Editing an antibody Fv against a YlxR family protein

The starting design is an antibody Fv, a paired heavy-chain and light-chain variable domain, set against a YlxR family protein from Candidatus Fimimonas. Every structure and binding effect described here is predicted by computation, and none is measured.

Target sequence: MKNKIPQRMCVSCRNMFPKNQLVRLVATESGVKVDGTGKMSGRGVYLCKNRQCIQRAAKNKGFERAHGFAVTEQLQQELEKLIEK

Starting design: VH: EVQLQESGPSLVKPSQTLSLTCSVTGDSVTRRGWSWIRKFPGNKLEYMGYINPRGTTLYHPSLKSRISITRDTSKNQHYLQLSSVTTEDTATYYCANTFNWYWGEGTLVTVSA VL: DIVLTQSPATLSVTPGDSVSLSCRASQSVSSLLHWYQQKSHESPRLLIKYASELESGIPSRFSGSGSGTDFTLSINSVETEDFGMYFCQQNLDDLFTFGGGTKLEIK

Computed backbone of the complex, before any changes:
């Protein structure tokens, strides 16, 4: 069973998806970054690549408290560029 | 196609524990968050809480001392337990996915002596 | 809790009338507000998500508008199958809340 893509939870919709369908966000010393490689060190969360999940992550009152960082307007704009058309 | 079905007793006596089952077909209980909502006489809806795919729960603060939401992955079911019920807990109980896009049919639970 | 206040509590209309139902939030919910219909003896049915996105399979006579704190569900030319309860719901906060409902009835 080694070839199964690991499952991760989208922190916004709380559903499980194959990791390759999600974007990873990592808190770094220089701020929160999108982890395109999946290999950045640090505490990370996963998010669906759709507007609704990104919007909720940016606006949810408890998100920063739960995860230690915020989805800023700049980060939200960056994430929205990843939405597949 | 995801389908949700509530089951359990329709009559519960005050001070007892209300226990309901939600059976899920067409999806796995470990792939989604699952929630319970109830509708009181007079049509007021209350979100009771949820359980996420990792088993972490969140409960309505007014219910936190009395509510438990759990799951059994081998049966593909999740459960509601509400302890120390009173007649004010009489309601139609629904299970749903986390964002409430899919609802079960609902089950009326009456709390009376 | 984010309180959602729906008005009016009851609308009595004749089929063919056009109506608007209001939902007002106690604080901004951005566009994270959704509308459900519940007919007698049925489960709630999603009509509109994210303030204005019509759910698949819902007739185009239903529409939603608003953002922030003030939201409207509109039904253009009410049909007999539209009578029932209408609820708004927010999912900005992890503790989701519902409005008190508007009953749409024939008169």
């Amino acid at each position: 069973m080694k070839n199964k893509i690991p499952q991760r939870m989208c922190v916004s919709c709380r559903n499980m998806f194959p990791k390759n369908q999600l974007v990873r966000l990592v808190a770094t010393e220089s701020g929160v970054k999108v982890d395109g490689t999946g290999k950045m060190s640090g505490r990370g969360v996963y998010l669906c690549k759709n507007r609704q999940c990104i919007q909720r992550a940016a606006k949810n009152k408890g998100f920063e408290r739960a995860h230690g960082f915020a989805v800023t307007e700049q980060l939200q704009q960056e994430l929205e560029k990843l939405i597949e058309k | 196609e995801v389908q949700l079905q509530e089951s359990g007793p329709s009559l519960v006596k005050p001070s007892q524990t209300l226990s309901l089952t939600c059976s899920v077909t067409g999806d796995s209980v470990t792939r989604r968050g699952w929630s319970w909502i109830r509708k009181f006489p007079g049509n007021k809806l209350e979100y009771m809480g949820y359980i996420n795919p990792r088993g972490t729960t969140l409960y309505h603060p007014s219910l936190k001392s009395r509510i438990s939401i759990t799951r059994d992955t081998s049966k593909n079911q999740h459960y509601l337990q509400l302890s120390s019920v009173t007649t004010e807990d009489t309601a139609t109980y629904y299970c749903a996915n986390t964002f409430n896009w899919y609802w079960g049919e609902g089950t009326l639970v009456t709390v009376s002596a | 809790d984010i309180v959602l206040t729906q008005s009016p509590a009851t609308l009595s209309v004749t089929p063919g009338d056009s109506v608007s139902l209001s939902c007002r939030a106690s604080q901004s919910v951005s566009s994270l507000l959704h509308w459900y219909q519940q007919k007698s003896h049925e489960s709630p049915r999603l009509l509109i998500k994210y303030a204005s996105e019509l759910e698949s399979g819902i007739p185009s006579r239903f529409s939603g508008s608003g953002s922030g704190t003030d939201f409207t569900l509109s039904i253009n030319s009410v049909e007999t199958e539209d009578f029932g309860m209408y609820f708004c719901q927010q999912n900005l906060d992890d503790l989701f809340t519902f409005g008190g409902g508007t009953k749409l009835e024939i008169k």

Residues are numbered sequentially along each chain, not by an antibody scheme. The heavy-chain loops cover the target's strand residues Met9, Arg14, Asn15 and Met16 and its loop residue Cys13, with heavy-chain Arg31 and Gly33 forming backbone-to-backbone hydrogen bonds to Met16 and Arg14. The light-chain loops face a target helix bearing Gln52, Gln55, Arg56 and Lys59. Light-chain Asp94 links the two patches, forming salt bridges with target Arg14 and Arg56 and a hydrogen bond with Asn60. Each candidate is built on and compared with the template, the best design so far.

Heavy-chain R54Y outperforms the starting design in silico. Arg54, in CDR-H2, only rests against target Met9. Tyr54 keeps that contact, reaches Met16 too, and hydrogen-bonds to the Met9 backbone. An aromatic ring is a good partner for methionine, which probably explains part of the gain. Hydrogen bonds also appear from heavy-chain Thr98 to the target's Cys13 backbone and from light-chain Gln27 to target Lys61. This candidate becomes the template.

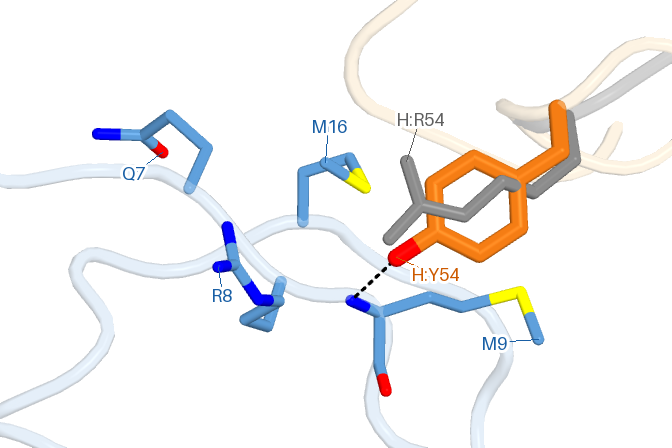
Heavy-chain R54Y beside target Met9 and Met16, with the old side chain gray, the new one orange and target residues blue. Dashes in these pictures mark polar contacts in a single prediction; the text counts only contacts that most of the models share.

Light-chain S31N+L32Y+L92P comes out far behind in the prediction. In CDR-L1, Asn31 loses the hydrogen bond Ser31 makes to target Gln55, while Tyr32 extends the leucine's contact with Arg56 to Gln55 and bonds to the helix backbone. In CDR-L3, Pro92 keeps the backbone bond to target Asn60 but gives up Lys59. Heavy-chain contacts with target Asn15 and Cys13 also fall away, so the losses may outweigh what the tyrosine adds. The template stands.

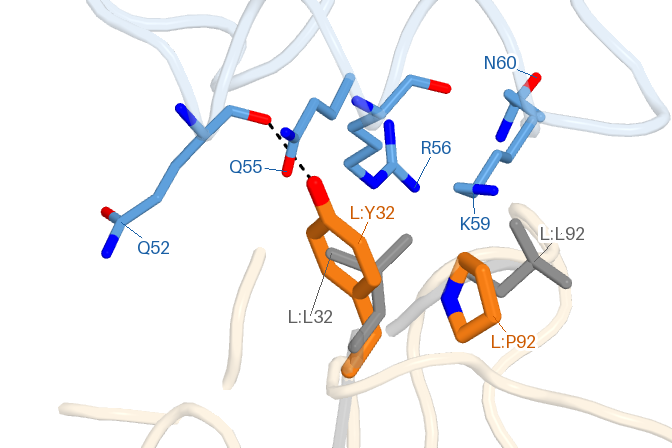
Light-chain L32Y and L92P with target Gln52, Gln55, Arg56, Lys59 and Asn60.

Heavy-chain G33A + light-chain S30V is predicted to bind more tightly. Ala33, in CDR-H1, sets a methyl group against target Arg14, although the glycine's backbone bond is not seen in this model, nor is the one from heavy-chain Thr98. In CDR-L1, Ser30 only grazes target Gln55 and Lys59, whereas Val30 sits against Lys59. Arginine and lysine have long hydrocarbon stems that small nonpolar groups can cover, a plausible benefit of either edit. Both enter the template.

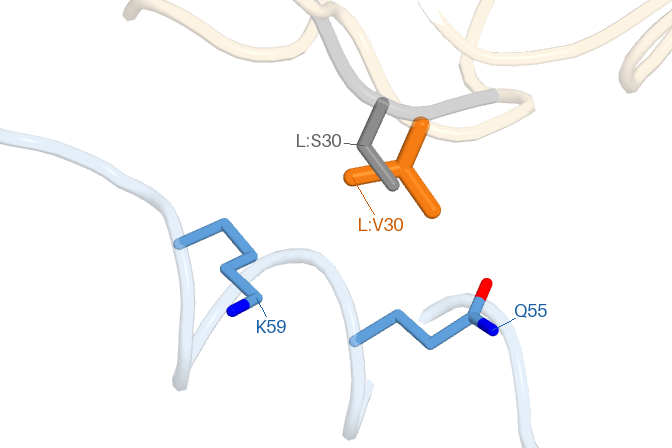
Light-chain S30V with target Gln55 and Lys59.

Heavy-chain F99S + light-chain E55Q+N91D comes out about level with the template. Phe99, in CDR-H3, lies against target Cys13 and Arg56; Ser99 gives up Arg56 but adds a hydrogen bond to the Cys13 backbone. Light-chain Asp91 keeps the asparagine's backbone bond to target Arg56 and adds a salt bridge, while light-chain position 55 has no lasting contact in either form. The gains and losses may cancel, and the edits are not kept.

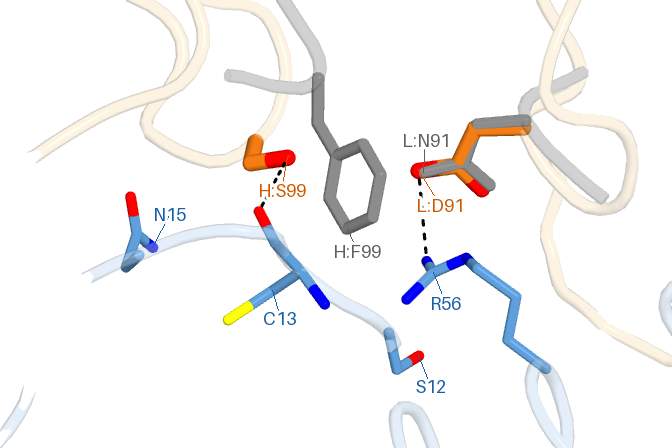
Heavy-chain F99S and light-chain N91D with target Cys13 and Arg56.

With heavy-chain Y54W + light-chain V30Q, predicted binding is much weaker. Trp54 still touches target Met9 but loses both Met16 and the backbone hydrogen bond. Gln30 stays against target Lys59, and light-chain Ser31 picks up a bond to Gln55. The lost contacts suggest that position 54 needs tyrosine's shape and hydroxyl more than aromatic bulk, though the glutamine may share the blame. The template is unchanged.

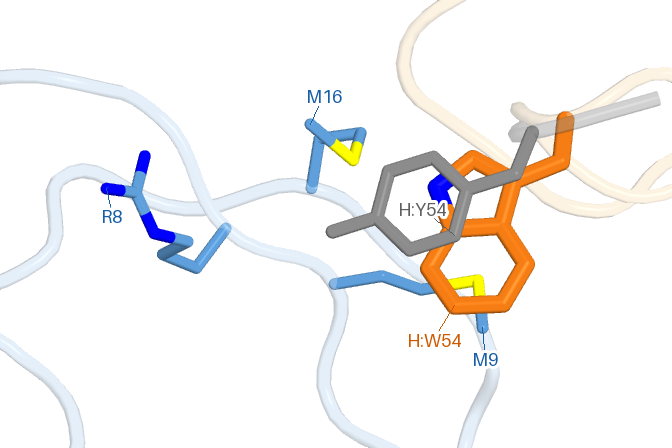
Heavy-chain Y54W with target Met9 and Met16.

Light-chain L32Y+D93A+D94N underperforms badly in silico. The candidate cannot be placed reliably on the target, so its new contacts are unknown. In the template, Leu32 rests on target Arg56, Asp93 only skirts the interface, and Asp94 pairs with both Arg14 and Arg56. Removing two negative charges beside these arginines is a likely cause, but the larger ring at 32 could also contribute. None of the edits is kept.

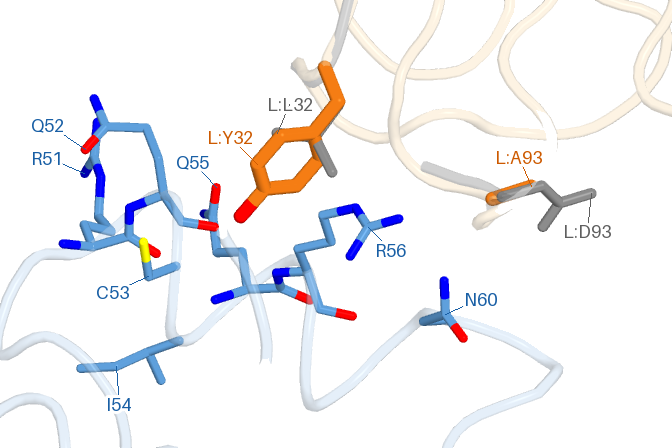
Light-chain L32Y and D93A, laid onto the template's pose, with target Gln52, Gln55, Arg56 and Asn60.

The candidate carrying heavy-chain R32K+P53V + light-chain L32F comes out behind in the prediction. Heavy-chain Arg32 lies against target Asn15 and hydrogen-bonds to it, whereas lysine scarcely reaches it. Val53, in CDR-H2, keeps the proline's contacts with target Met9 and Met16 but loses Arg14. Light-chain Phe32 spreads over target Gln52, Gln55 and Arg56, yet this wider coverage does not rescue the combination. The template holds.

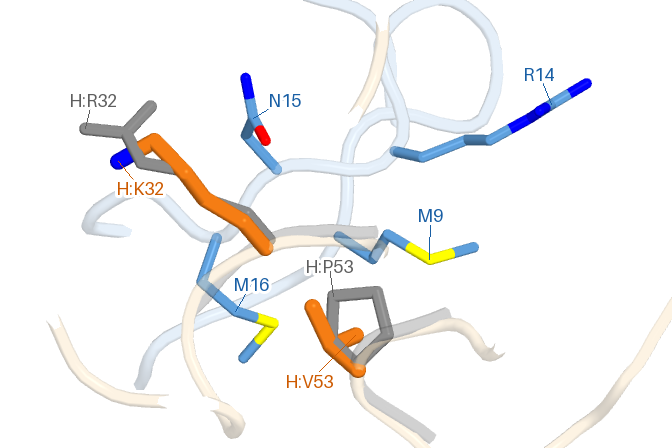
Heavy-chain P53V and R32K with target Met9, Arg14, Asn15 and Met16.

Heavy-chain T56G leaves predicted binding essentially unchanged. Neither threonine nor glycine at this CDR-H2 position makes a lasting contact with the target, so the side chain seems to matter little. The template keeps Thr56.

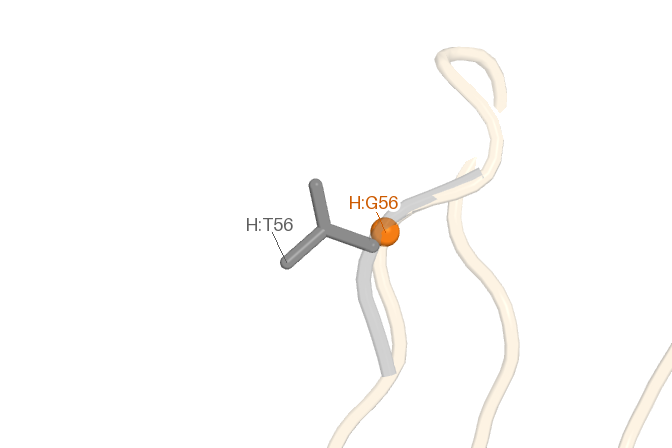
Heavy-chain T56G, with no target residue near enough to be drawn.

Light-chain V30E is predicted to bind more weakly. Glu30 lies against target Lys59 as valine does and adds a salt bridge, but heavy-chain Tyr50 loses its contact with target Arg14. An exposed ion pair often gains little, because both charges must shed water to meet, and the fit across the interface may also shift. Val30 stays.

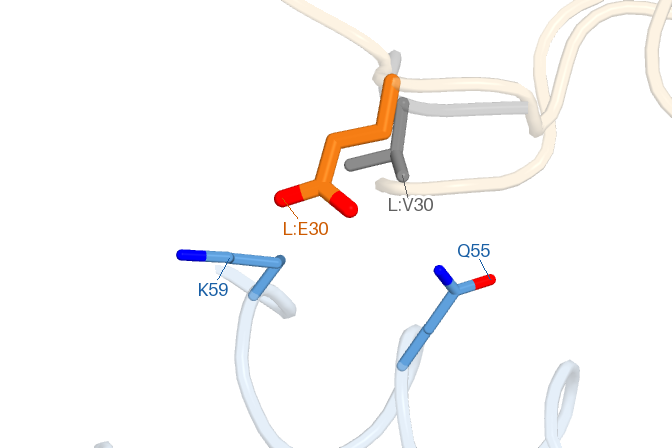
Light-chain V30E with target Gln55 and Lys59.

Heavy-chain R32S+P53S + light-chain N91S underperforms the template in silico. Ser32 retains a hydrogen bond to target Asn15 without the arginine's broader contact. Ser53 touches only target Met16, where proline also covers Met9 and Arg14. Light-chain Ser91 preserves the backbone bond to target Arg56. With those bonds intact, thinner packing over the strands is the likelier cost, and the edits are dropped.

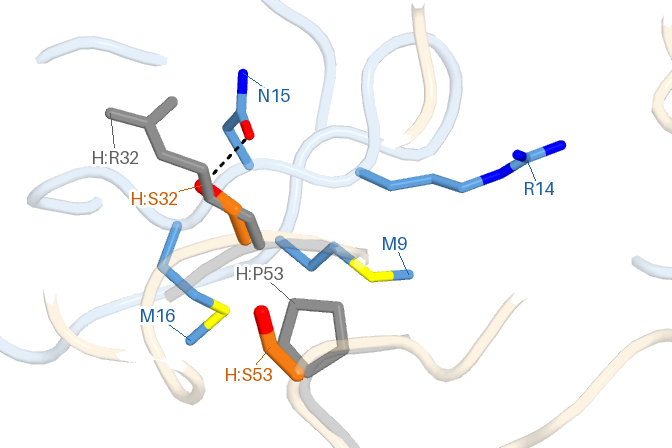
Heavy-chain P53S and R32S with target Met9, Arg14, Asn15 and Met16.

For light-chain L92W+D94W, the prediction falls far behind the template. Trp92 keeps the leucine's contacts and adds packing against target Asn60. Trp94 touches target Gly62 but forfeits both salt bridges and the hydrogen bond to Asn60. Nearby, light-chain Leu32 and Asn91 gain contacts with the helix while Val30 leaves Lys59. Extra bulk seems a poor substitute for a carboxylate between two arginines, and neither edit is kept.

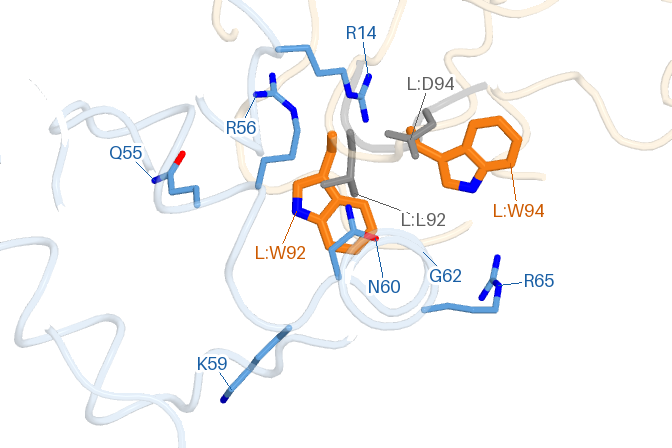
Light-chain L92W and D94W with target Arg14, Arg56, Lys59, Asn60 and Gly62.

Heavy-chain F99S+W101F + light-chain F96V comes out ahead in the prediction. Ser99 again trades contact with target Arg56 for a hydrogen bond to the Cys13 backbone. Heavy-chain position 101 has no lasting target contact before or after, and light-chain Val96 loses the phenylalanine's faint touch on Arg56. F99S also appears in the earlier, level candidate, so the contacts alone do not explain the gain. The smaller side chains may let the two CDR3 loops settle differently. All three edits join the template.

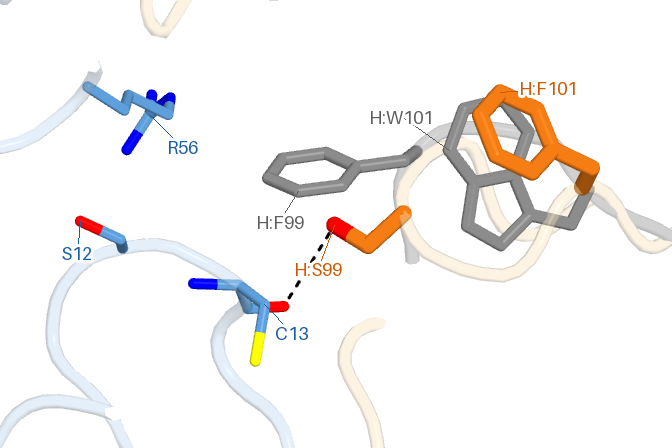
Heavy-chain F99S and W101F with target Ser12, Cys13 and Arg56.

Heavy-chain T30S+S99G + light-chain Y50E is expected to bind more weakly. Heavy-chain position 30 merely brushes target Met16 in either form. Gly99 loses both the hydrogen bond and the packing that serine makes with target Cys13. In CDR-L2, Glu50 still touches target Gln52, but without tyrosine's broad ring. The loss at Cys13 is the most visible explanation, though it is not tested alone. The template remains as it is.

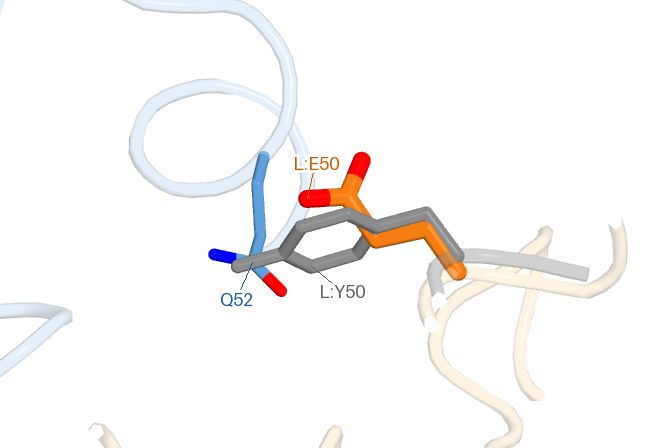
Light-chain Y50E with target Gln52.

Heavy-chain P53L + light-chain Y50L underperforms by a wide margin in silico, and no dependable placement on the target emerges. In the template, Pro53 fits against target Met9, Arg14 and Met16, and light-chain Tyr50 against Gln52. Leucine is nonpolar but has neither proline's compact rigidity nor tyrosine's flat face, so either edit could spoil the fit. Both are discarded.

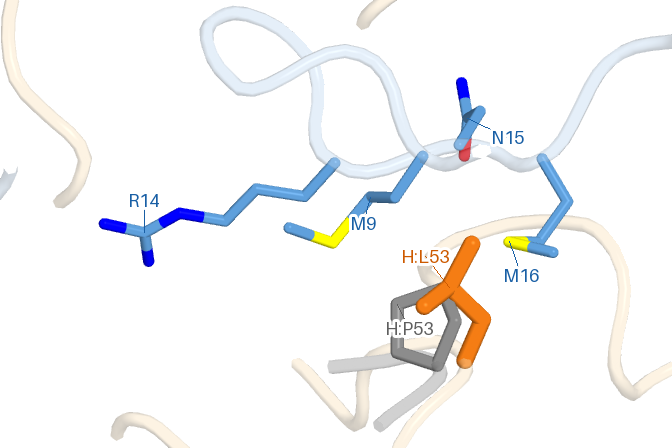
Heavy-chain P53L with target Met9, Arg14, Asn15 and Met16.

Heavy-chain R32D is predicted to bind much more weakly. Arg32 hydrogen-bonds to target Asn15 in the template, while the aspartate candidate yields no trustworthy complex. Although the target is rich in positive charge, an acid here may disturb the CDR-H1 stretch that pairs with the target backbone. Arg32 stays.

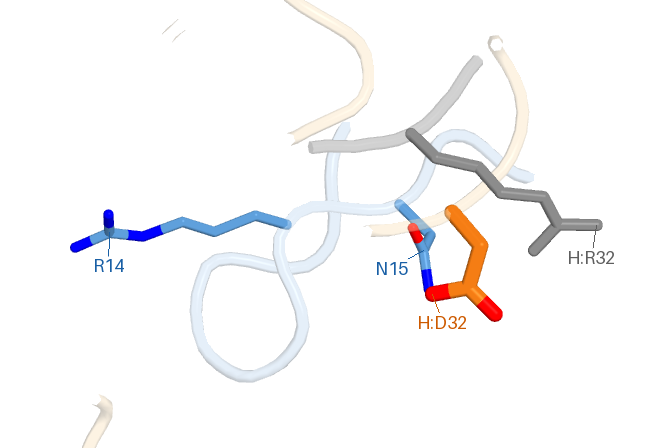
Heavy-chain R32D with target Arg14 and Asn15.

The best design overall carries heavy-chain G33A+R54Y+F99S+W101F + light-chain S30V+F96V. It far outperforms the starting design in silico, and its interface is modelled with confidence. In this model, heavy-chain Ala33 makes the backbone bond to target Arg14 as well as packing against it, and heavy-chain Asn100 bonds to target Asn15.

Final design: VH: EVQLQESGPSLVKPSQTLSLTCSVTGDSVTRRAWSWIRKFPGNKLEYMGYINPYGTTLYHPSLKSRISITRDTSKNQHYLQLSSVTTEDTATYYCANTSNFYWGEGTLVTVSA VL: DIVLTQSPATLSVTPGDSVSLSCRASQSVVSLLHWYQQKSHESPRLLIKYASELESGIPSRFSGSGSGTDFTLSINSVETEDFGMYFCQQNLDDLVTFGGGTKLEIK

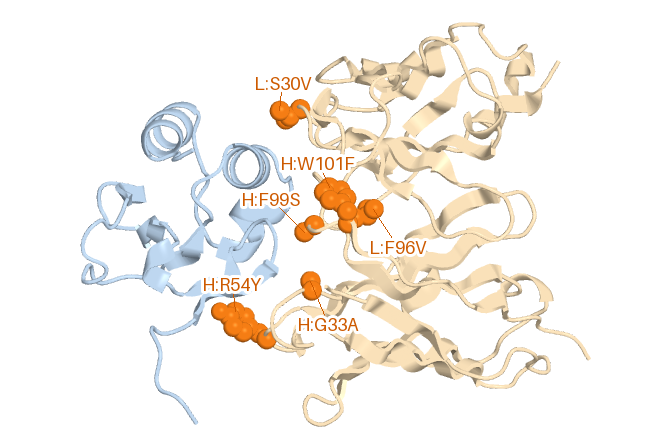
The final complex, with the target pale blue, the binder pale orange and side chains that differ from the start as orange spheres.

Over the target's strands, the predictions favor backbone pairing from heavy-chain positions 31 and 33, a small side chain at 33, and arginine at 32 for target Asn15. Target Met9 and Met16 are best served by heavy-chain Pro53 and Tyr54, the tyrosine offering both a ring and a hydrogen bond. Heavy-chain Ser99 suits the target's Cys13 backbone, with its predicted benefit seen only alongside heavy-chain Phe101 and light-chain Val96.

Along the target's helix, the predictions favor light-chain Val30, Leu32 and Leu92 against the stems of Arg56 and Lys59, light-chain Tyr50 at Gln52, and a carboxylate at light-chain 94 to join Arg14 and Arg56. They argue against acids at heavy-chain 32 or light-chain 30. Every candidate that replaces heavy-chain Pro53 or light-chain Asp94, or puts an aromatic ring at light-chain 32, also falls behind, though always with other edits present. On this positively charged target, the modelled advantage goes to close-fitting side chains and a well-placed negative charge, while added bulk or extra salt bridges offer no dependable gain.